# Mutations in an antibody Fv directed at a DUF1971 domain

A binder at this site had to accommodate opposite charges and nonpolar groups in close succession. The target, a DUF1971 domain-containing protein from an uncultured Tateyamaria species, presented strands bearing glutamate, lysine, arginine and aromatic side chains beside a largely hydrophobic loop. All structures and binding changes described here were computed, and none was measured.

Target sequence: MPATRSLPNGVEKYAESPLFAAGKVPESLQKSHSTKSGTYARLVVTAGQVQYFLVGESTRVATINVGDTFVILPMEKHFVQVTDDAEFYLEFCR

Starting Fv: VH: EVQLVESGGGLVQPGGSLRLSCAASGFTISSYYMHWVRQAPGQGLEWVAYISLVYEYTSYADSVKGRFTISADTSKNTAYLQMNSLRAEDTAVYYCARENNDDDPYASGPGIGYWGQGTLVTVSS VL: DIQMTQSPSSLSASVGDRVTITCRASQSIYNYLAWYQQKPGKAPKLLIYSATTLQSGVPSRFSGSRSGTDFTLTISSLQPEDFATYYCQQNLHRNQQITFGQGTKVEIK

This is the structural model for those sequences.
Amino acid sequence: MPATRSLPNGVEKYAESPLFAAGKVPESLQKSHSTKSGTYARLVVTAGQVQYFLVGESTRVATINVGDTFVILPMEKHFVQVTDDAEFYLEFCR
Amino acid sequence: EVQLVESGGGLVQPGGSLRLSCAASGFTISSYYMHWVRQAPGQGLEWVAYISLVYEYTSYADSVKGRFTISADTSKNTAYLQMNSLRAEDTAVYYCARENNDDDPYASGPGIGYWGQGTLVTVSS
Amino acid sequence: DIQMTQSPSSLSASVGDRVTITCRASQSIYNYLAWYQQKPGKAPKLLIYSATTLQSGVPSRFSGSRSGTDFTLTISSLQPEDFATYYCQQNLHRNQQITFGQGTKVEIK
């Protein structure tokens, strides 16, 4: 899976999640889930690393480092795992 | 119709405990950020806590951290505020409130569109 | 920790006046700012969210604006029912704290 994906033209941020730290990442984010139709998200890493697991016929993995952002596509089934020092938040876009 | 009904307020001595309830109707609390906001007599609004059930995430104002616990029971569609080690400065009307979210339980940001009428907590010797 | 400083603390105005209330954030909160109206003995009512978006059912005489960390609530033509206290609130959840300004009491002359 490519490490970068871009938002379509005209898609803008409208909301954010809380800042999540290792040890406090919600179980819902660590189990297979998806965003709703029409909603993109950007995963923004502020410390450590986050691994994004794309669930499908085979599971694909992207590693996201500090300074990287990663676009989550609408209805994409996924989960995340993080390093012990990780911090990240989500930007919701439509 | 969205409604929030607080209960459990009353008179309590310093050092005591009290549990507030917020019965919600017209929506499912698991899909929203739920807040407690308080207002001491003659004073401004002070945010106390929020919970997101989708994230299983809570946050607290520094003035109450370690003493207050926000929680929810989805089977009763009810949020709670457990208040321990109460102090005189905790005297206030406590409002339960719900954020708007455009049907996106993961998102935040739009503002607090629905409020209960509040329940009075008085901490006095 | 983000502080919200409202100005003025109170004001008096006549029906029909243009009223401006300001709120300054101690650091960037982007557009994550809401304005509330509260009348005595009542719960707060959301007027504006996302700095400029009018909540459904709120009269169009209310408007919000943003310049950097400075936010403004304007009442274009004050009405008798606008006697109330107004609060700004930052709602940037990534900071994990929610903060209200101290309030502005608007009195009708």
């Amino acid at each position: 899976m490519p490490a970068t994906r871009s938002l379509p033209n005209g898609v803008e941020k409208y909301a954010e999640s809380p800042l999540f730290a290792a040890g406090k990442v919600p179980e819902s984010l660590q189990k297979s889930h998806s965003t709703k139709s029409g909603t993109y998200a950007r995963l923004v890493v502020t410390a450590g690393q986050v691994q994004y697991f794309l669930v499908g016929e085979s599971t694909r993995v992207a590693t996201i480092n500090v300074g990287d952002t990663f676009v989550i596509l609408p209805m994409e089934k996924h989960f995340v795992q993080v390093t012990d020092d990780a911090e990240f938040y989500l930007e919701f876009c439509r | 119709e969205v409604q929030l009904v607080e209960s459990g307020g009353g008179l309590v001595q310093p050092g005591g405990s009290l549990r507030l309830s917020c019965a919600a109707s017209g929506f499912t609390i698991s899909s929203y950020y739920m807040h407690w906001v308080r207002q001491a007599p003659g004073q401004g609004l002070e945010w106390v806590a929020y919970i997101s059930l989708v994230y299983e995430y809570t946050s607290y104002a520094d003035s109450v951290k370690g003493r207050f616990t926000i929680s929810a029971d989805t089977s009763k569609n009810t949020a709670y505020l457990q208040m321990n080690s109460l102090r005189a400065e905790d005297t206030a009307v406590y409002y339960c409130a719900r954020e708007n979210n455009d049907d996106d339980p993961y998102a935040s940001g739009p503002g607090i569109g629905y409020w209960g009428q509040g329940t009075l907590v008085t901490v006095s010797s | 920790d983000i502080q919200m400083t409202q100005s003025p603390s109170s004001l008096s105005a006549s029906v029909g006046d243009r009223v401006t209330i300001t709120c300054r954030a101690s650091q960037s909160i982007y557009n994550y700012l809401a304005w509330y109206q509260q009348k005595p003995g009542k719960a707060p009512k959301l007027l504006i969210y996302s700095a400029t978006t009018l909540q459904s059912g709120v009269p169009s005489r209310f408007s919000g604006s943003r310049s950097g960390t400075d936010f403004t609530l304007t009442i274009s033509s004050l009405q008798p029912e606008d006697f109330a206290t107004y609060y700004c609130q930052q709602n940037l959840h990534r900071n994990q704290q929610i903060t209200f300004g101290q309030g502005t009491k608007v009195e009708i002359k």

Residues were numbered sequentially along each chain, without an antibody numbering scheme. Each candidate was built from, and compared with, the best design so far, termed the incumbent.

## Light-chain Y32F/H93K

In the starting design, light-chain Y32 in CDR-L1 lay against target A15 and E16, while H93 in CDR-L3 grazed target S17, P18 and L19. The pair of mutations was predicted to leave the Fv binding far more tightly, and both were kept.

F32 covered the target strand from K13 to E16, and K93 rested against target E16, although heavy-chain S108 lost its hydrogen bond to the E16 backbone. Removing the hydroxyl may have let the ring settle along the strand, and lysine plausibly suited the acidic neighbour, but their contributions were not separated.

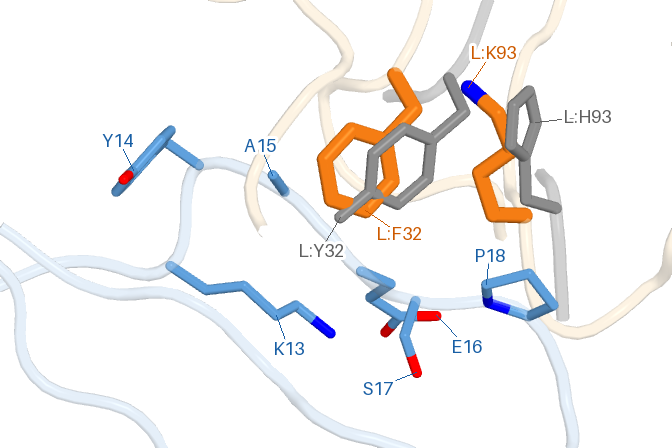
Light-chain Y32F/H93K beside target K13 through P18, with old side chains in gray, new ones in orange and target residues in blue. These views use one predicted model apiece and draw its polar contacts as dashes; the text goes by what most predictions agree on, which may be fewer bonds.

## Light-chain Y30V/L92F

Light-chain Y30 in CDR-L1 brushed target K13 and E16, and L92 in CDR-L3 brushed E16. In a word, the predicted binding was worse, and the incumbent stood.

V30 kept only a faint contact with K13, while light-chain F92 packed against E16. Valine may have been too short, or a phenyl ring a poor partner for a carboxylate.

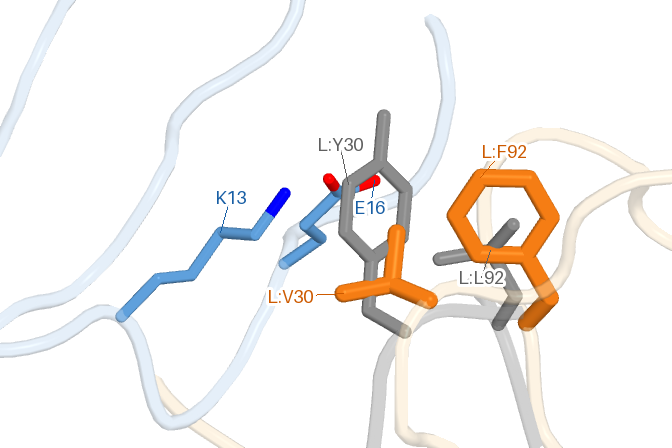
Light-chain Y30V/L92F with target K13 and E16.

## Light-chain Y30T/R94K

Light-chain Y30 was mutated again, together with R94 in CDR-L3, which formed a salt bridge with target E16, hydrogen-bonded to Y89 and sat near the like-charged K13. Predicted affinity declined from that of the incumbent, which was retained.

T30 packed on target K13. K94 still touched E16 and bonded to Y89, but the salt bridge was gone. Positive charge alone therefore seemed insufficient, perhaps because arginine's broad guanidinium group could engage both partners, though losing the tyrosine may also have mattered.

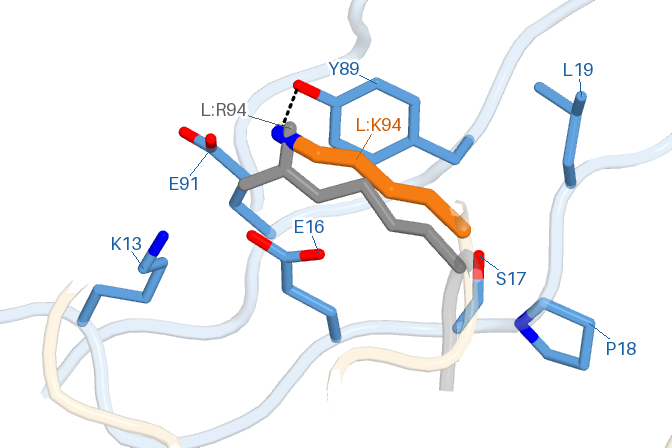
Light-chain R94K amid target K13, E16, S17, P18, L19, Y89 and E91.

## Light-chain N31K/L92S

Light-chain N31 in CDR-L1 had no stable target contact, and L92 only skimmed target E16. Once both were replaced, the Fv was expected to grip more tightly, and this candidate became the incumbent.

K31 lightly touched target E12, K13 and Y14, and S92 remained at the edge of E16. Light-chain Y30 gained a hydrogen bond to the target K13 backbone, and light-chain R94 no longer sat close to the charge of K13. The benefit may thus have been indirect, arising from a better seating of both loops.

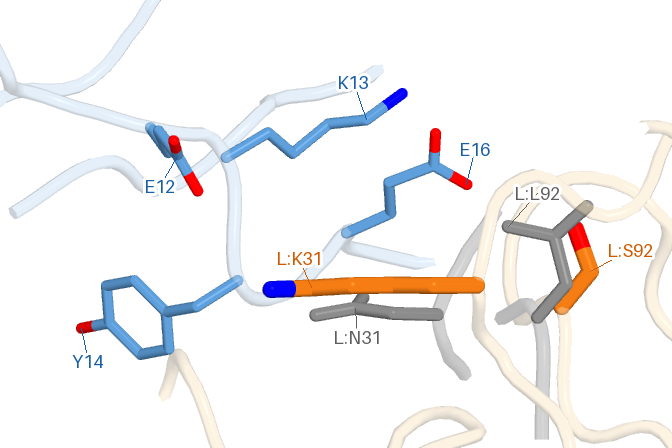
Light-chain N31K/L92S with target E12, K13, Y14 and E16.

## Light-chain K31S/K93R

Both light-chain lysines were peripheral in the incumbent, with K31 skirting target E12 to Y14 and K93 skirting E16 to L19. The mutations were predicted to leave binding much weaker and were discarded.

S31 made no lasting contact, while R93 pressed on target E16, S17 and P18. Light-chain S92 and the R94 backbone gained hydrogen bonds to E16. However, light-chain Y30 lost its bond to target K13, and R94 lost a backbone-to-backbone bond with target S17 and again approached K13. The new bonds apparently did not repay this rearrangement.

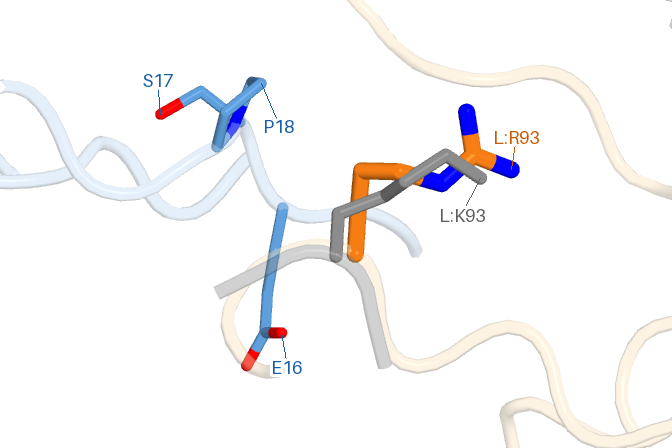
Light-chain K93R beside target E16, S17 and P18.

## Heavy-chain Y57V/D103S

Heavy-chain Y57 in CDR-H2 rested on target P18, and D103 in CDR-H3 was in marginal contact with target K36. The computed verdict on binding was worse, so neither mutation was kept.

V57 still met P18. The S103 backbone bonded to K36, but the equivalent bond from heavy-chain D102 disappeared, as did the packing of light-chain R94 on target E16. Proline often favors an aromatic partner, and removing an acid near a lysine may have added to the cost.

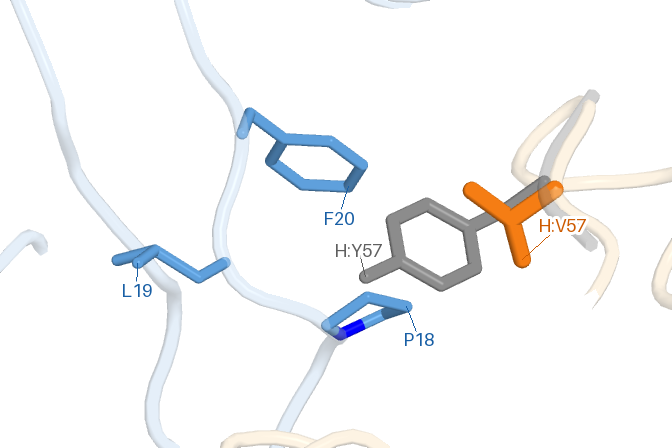
Heavy-chain Y57V with target P18, L19 and F20.

## Heavy-chain A107G with light-chain K93R

Heavy-chain A107 in CDR-H3 nestled against target Y14 and F92, while light-chain K93 grazed target E16 to L19. Modelled affinity fell below that of the incumbent, which remained in place.

Lacking the methyl group, G107 scarcely reached F92 and no longer packed on Y14. R93 again pressed on E16 to P18, and light-chain R94 again lost its backbone bond to target S17. This recurrence suggested that arginine at position 93 disturbed its neighbour, although it was never tested alone.

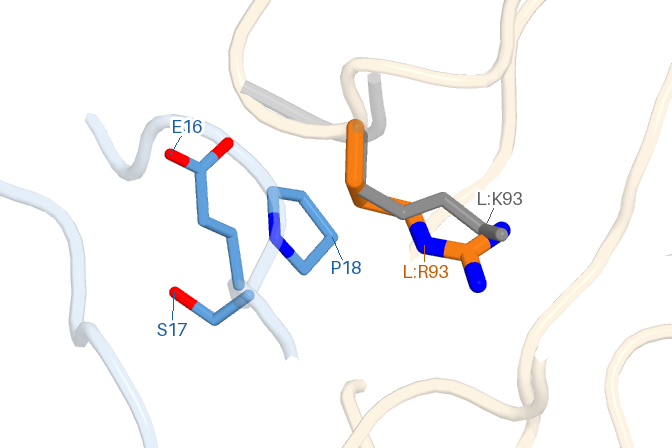
Light-chain K93R against target E16, S17 and P18.

## Heavy-chain D102N with light-chain F32Y

Heavy-chain D102 in CDR-H3 formed a salt bridge with target R94 and a backbone hydrogen bond to K36, and light-chain F32 lay along target K13 to E16. With these mutations, the Fv was expected to hold the target far more loosely, and the candidate was rejected.

No reliable binding arrangement emerged, so new contacts could not be assigned. Asparagine could not sustain a salt bridge, and tyrosine reversed part of an earlier gain. Because the starting design had docked with Y32, the lost charge was a plausible contributor.

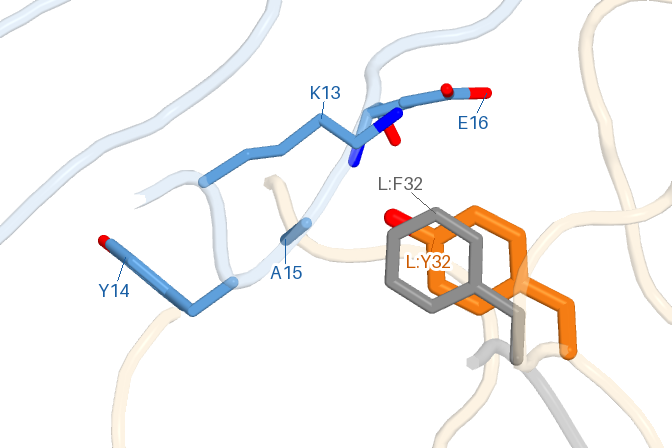
Light-chain F32Y beside target K13, Y14, A15 and E16.

## Light-chain F32N/R94F

Light-chain F32 covered target K13 to E16, while light-chain R94 engaged target E16, S17 and Y89. Replacing them probably left binding much weaker, according to the prediction, and the incumbent stayed.

This candidate also could not be placed with confidence. Exchanging the aromatic and polar characters of these positions presumably removed both the flat contact with the strand and the charge pairing with E16.

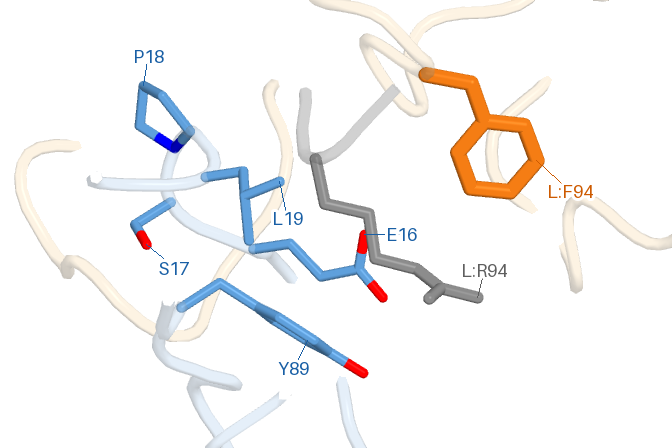
Light-chain R94F, overlaid on the incumbent's pose, with target E16, S17, P18, L19 and Y89.

## Heavy-chain A107K with light-chain K31Y

Heavy-chain A107 sat against target Y14 and F92, and light-chain K31 lightly touched target E12 to Y14. In brief, predicted binding was far worse, and both mutations were dropped.

K107 only brushed Y14, and Y31 found no consistent partner. Light-chain Q96 gained packing and a hydrogen bond at target L19, but heavy-chain D102 lost its bond to target K36. A long cation was probably ill suited to an aromatic patch near target R94, and removing K31 may have compounded the loss.

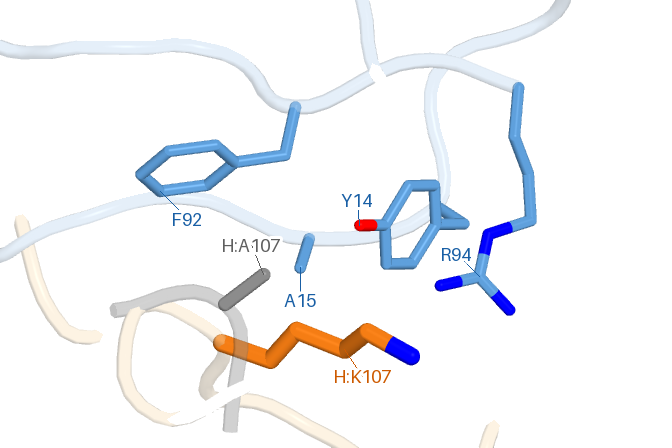
Heavy-chain A107K with target Y14, A15, F92 and R94.

## Heavy-chain D104E/Y106L

In CDR-H3, heavy-chain D104 leaned on target K36 and Y106 on target F92. The affinity prediction was a decline, leaving the incumbent unchanged.

E104 reached target T35, T39 and F92 and bonded to the K36 backbone. L106 still met F92, and light-chain K93 gained packing on target P18. These broader contacts did not explain the result, though leucine may have replaced an aromatic pairing poorly.

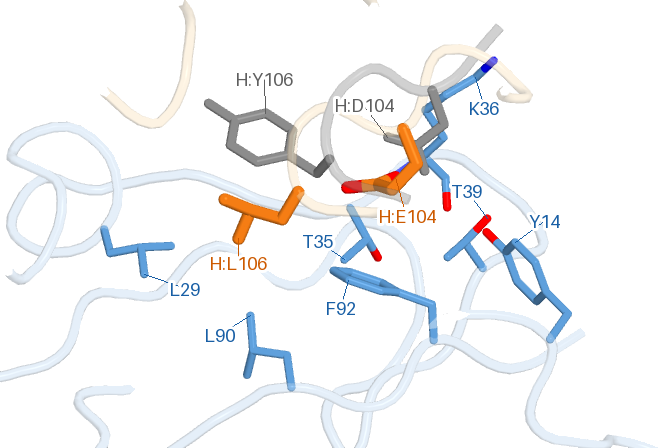
Heavy-chain D104E/Y106L among target Y14, L29, T35, K36, T39, L90 and F92.

## Light-chain K31Y/K93Y

Light-chain K31 and K93 made only glancing contacts, near target E12 and E16 respectively. Once both became tyrosine, the computed grip was far looser, and the candidate was set aside.

No dependable pose was obtained. The lysines may have supplied longer-range attraction to the glutamates, or the bulky rings may not have fitted.

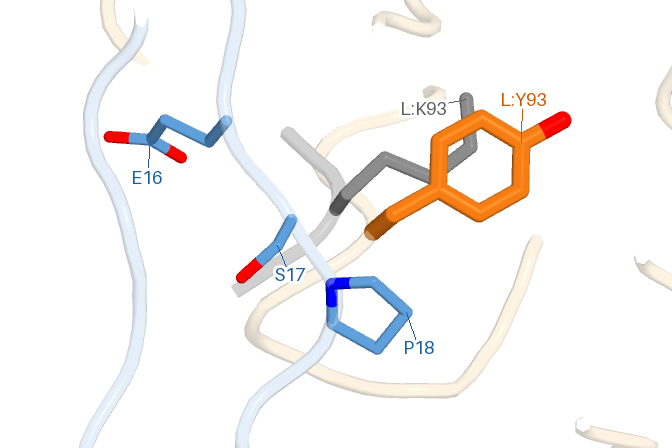
Light-chain K93Y beside target E16, S17 and P18.

## Light-chain S92M/R94W

Light-chain S92 bordered target E16, and light-chain R94 held the salt bridge to it, along with hydrogen bonds to target S17 and Y89. The mutations were predicted to leave the Fv binding less tightly and were not adopted.

The Fv docked differently, with W94 against target P18 and P26 and M92 out of regular contact. Tryptophan's packing on the prolines apparently did not replace the polar network of arginine.

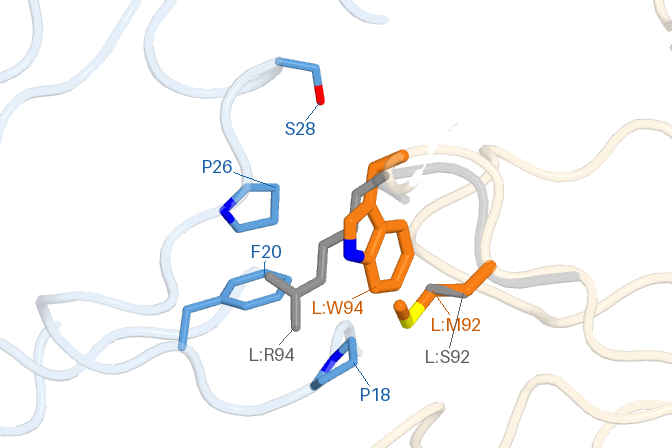
Light-chain S92M/R94W with target P18, F20, P26 and S28, the incumbent being overlaid on the candidate's pose.

## Heavy-chain E56R/A107I

Heavy-chain E56 in CDR-H2 packed on target P26 near the like-charged E27, and A107 contacted target Y14 and F92. The prediction for binding came out worse, and the incumbent was kept.

Despite the charge reversal, R56 established no stable contact. I107 retained both aromatic partners, but heavy-chain Y106 moved from target F92 to target H33, and heavy-chain D102 lost its bond to target K36. The branched side chain may have displaced CDR-H3.

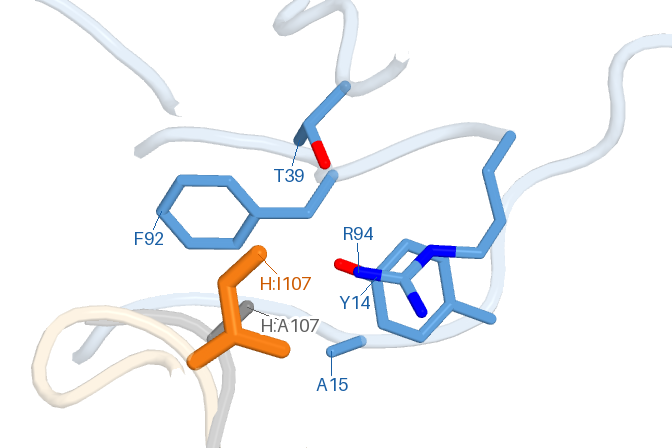
Heavy-chain A107I with target Y14, A15, T39, F92 and R94.

## Heavy-chain S31N/G109T

Neither heavy-chain S31 in CDR-H1 nor G109 in CDR-H3 contacted the target consistently. Predicted affinity improved over the incumbent, and both mutations were carried forward.

N31 and T109 likewise stayed clear of the target, so direct contacts did not account for the gain. Replacing glycine may have restrained CDR-H3 in a useful conformation.

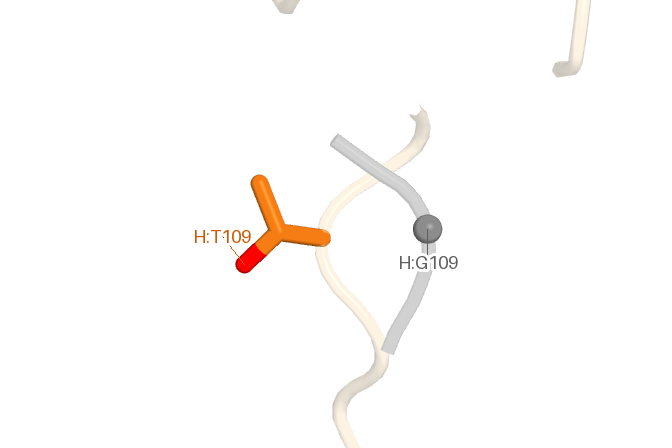
Heavy-chain S31N/G109T, with no target residue near enough to be drawn.

## The resulting Fv and the preferences of the site

The best design combined heavy-chain S31N/G109T with light-chain N31K/Y32F/L92S/H93K. It was predicted to bind far better than the starting Fv, although its modelled interface was only moderately certain.

Final Fv: VH: EVQLVESGGGLVQPGGSLRLSCAASGFTISNYYMHWVRQAPGQGLEWVAYISLVYEYTSYADSVKGRFTISADTSKNTAYLQMNSLRAEDTAVYYCARENNDDDPYASTPGIGYWGQGTLVTVSS VL: DIQMTQSPSSLSASVGDRVTITCRASQSIYKFLAWYQQKPGKAPKLLIYSATTLQSGVPSRFSGSRSGTDFTLTISSLQPEDFATYYCQQNSKRNQQITFGQGTKVEIK

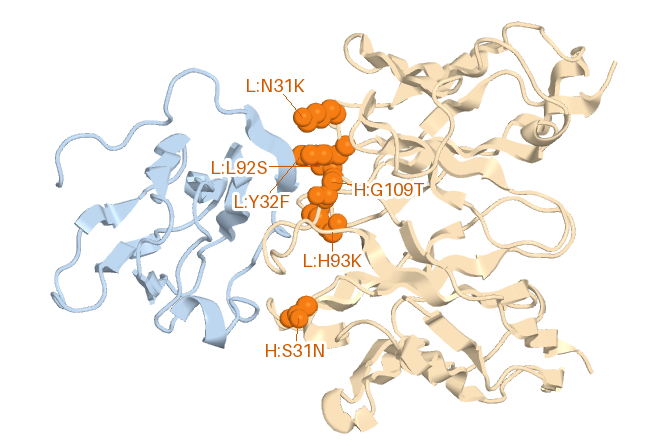
The whole final complex, with the target in pale blue, the Fv in pale orange and side chains differing from the start as orange spheres.

Because mutations came in pairs, preferences at single positions remained inferences. Along target K13 to E16, the predictions favored light-chain F32 as a flat nonpolar cover, Y30 bonding to the K13 backbone, and a small polar S92 bonding to E16. They also favored arginine at light-chain 94, linking target E16, S17 and Y89, with lysines at light-chain 31 and 93 on the rim.

On the heavy chain, the predictions favored an acidic D102 opposite target R94, an aromatic Y106 on target F92, and a compact A107 against target Y14 and F92. Heavy-chain Y55, which was never varied, and Y57 covered target P18 and F20, while E56 met target P26 and the E27 backbone.

The predictions argued against disrupting either salt bridge, shrinking the interface aromatics, replacing the light-chain lysines, or making heavy-chain 107 larger or smaller. Added contacts did not by themselves improve predicted binding, particularly when existing backbone hydrogen bonds were lost.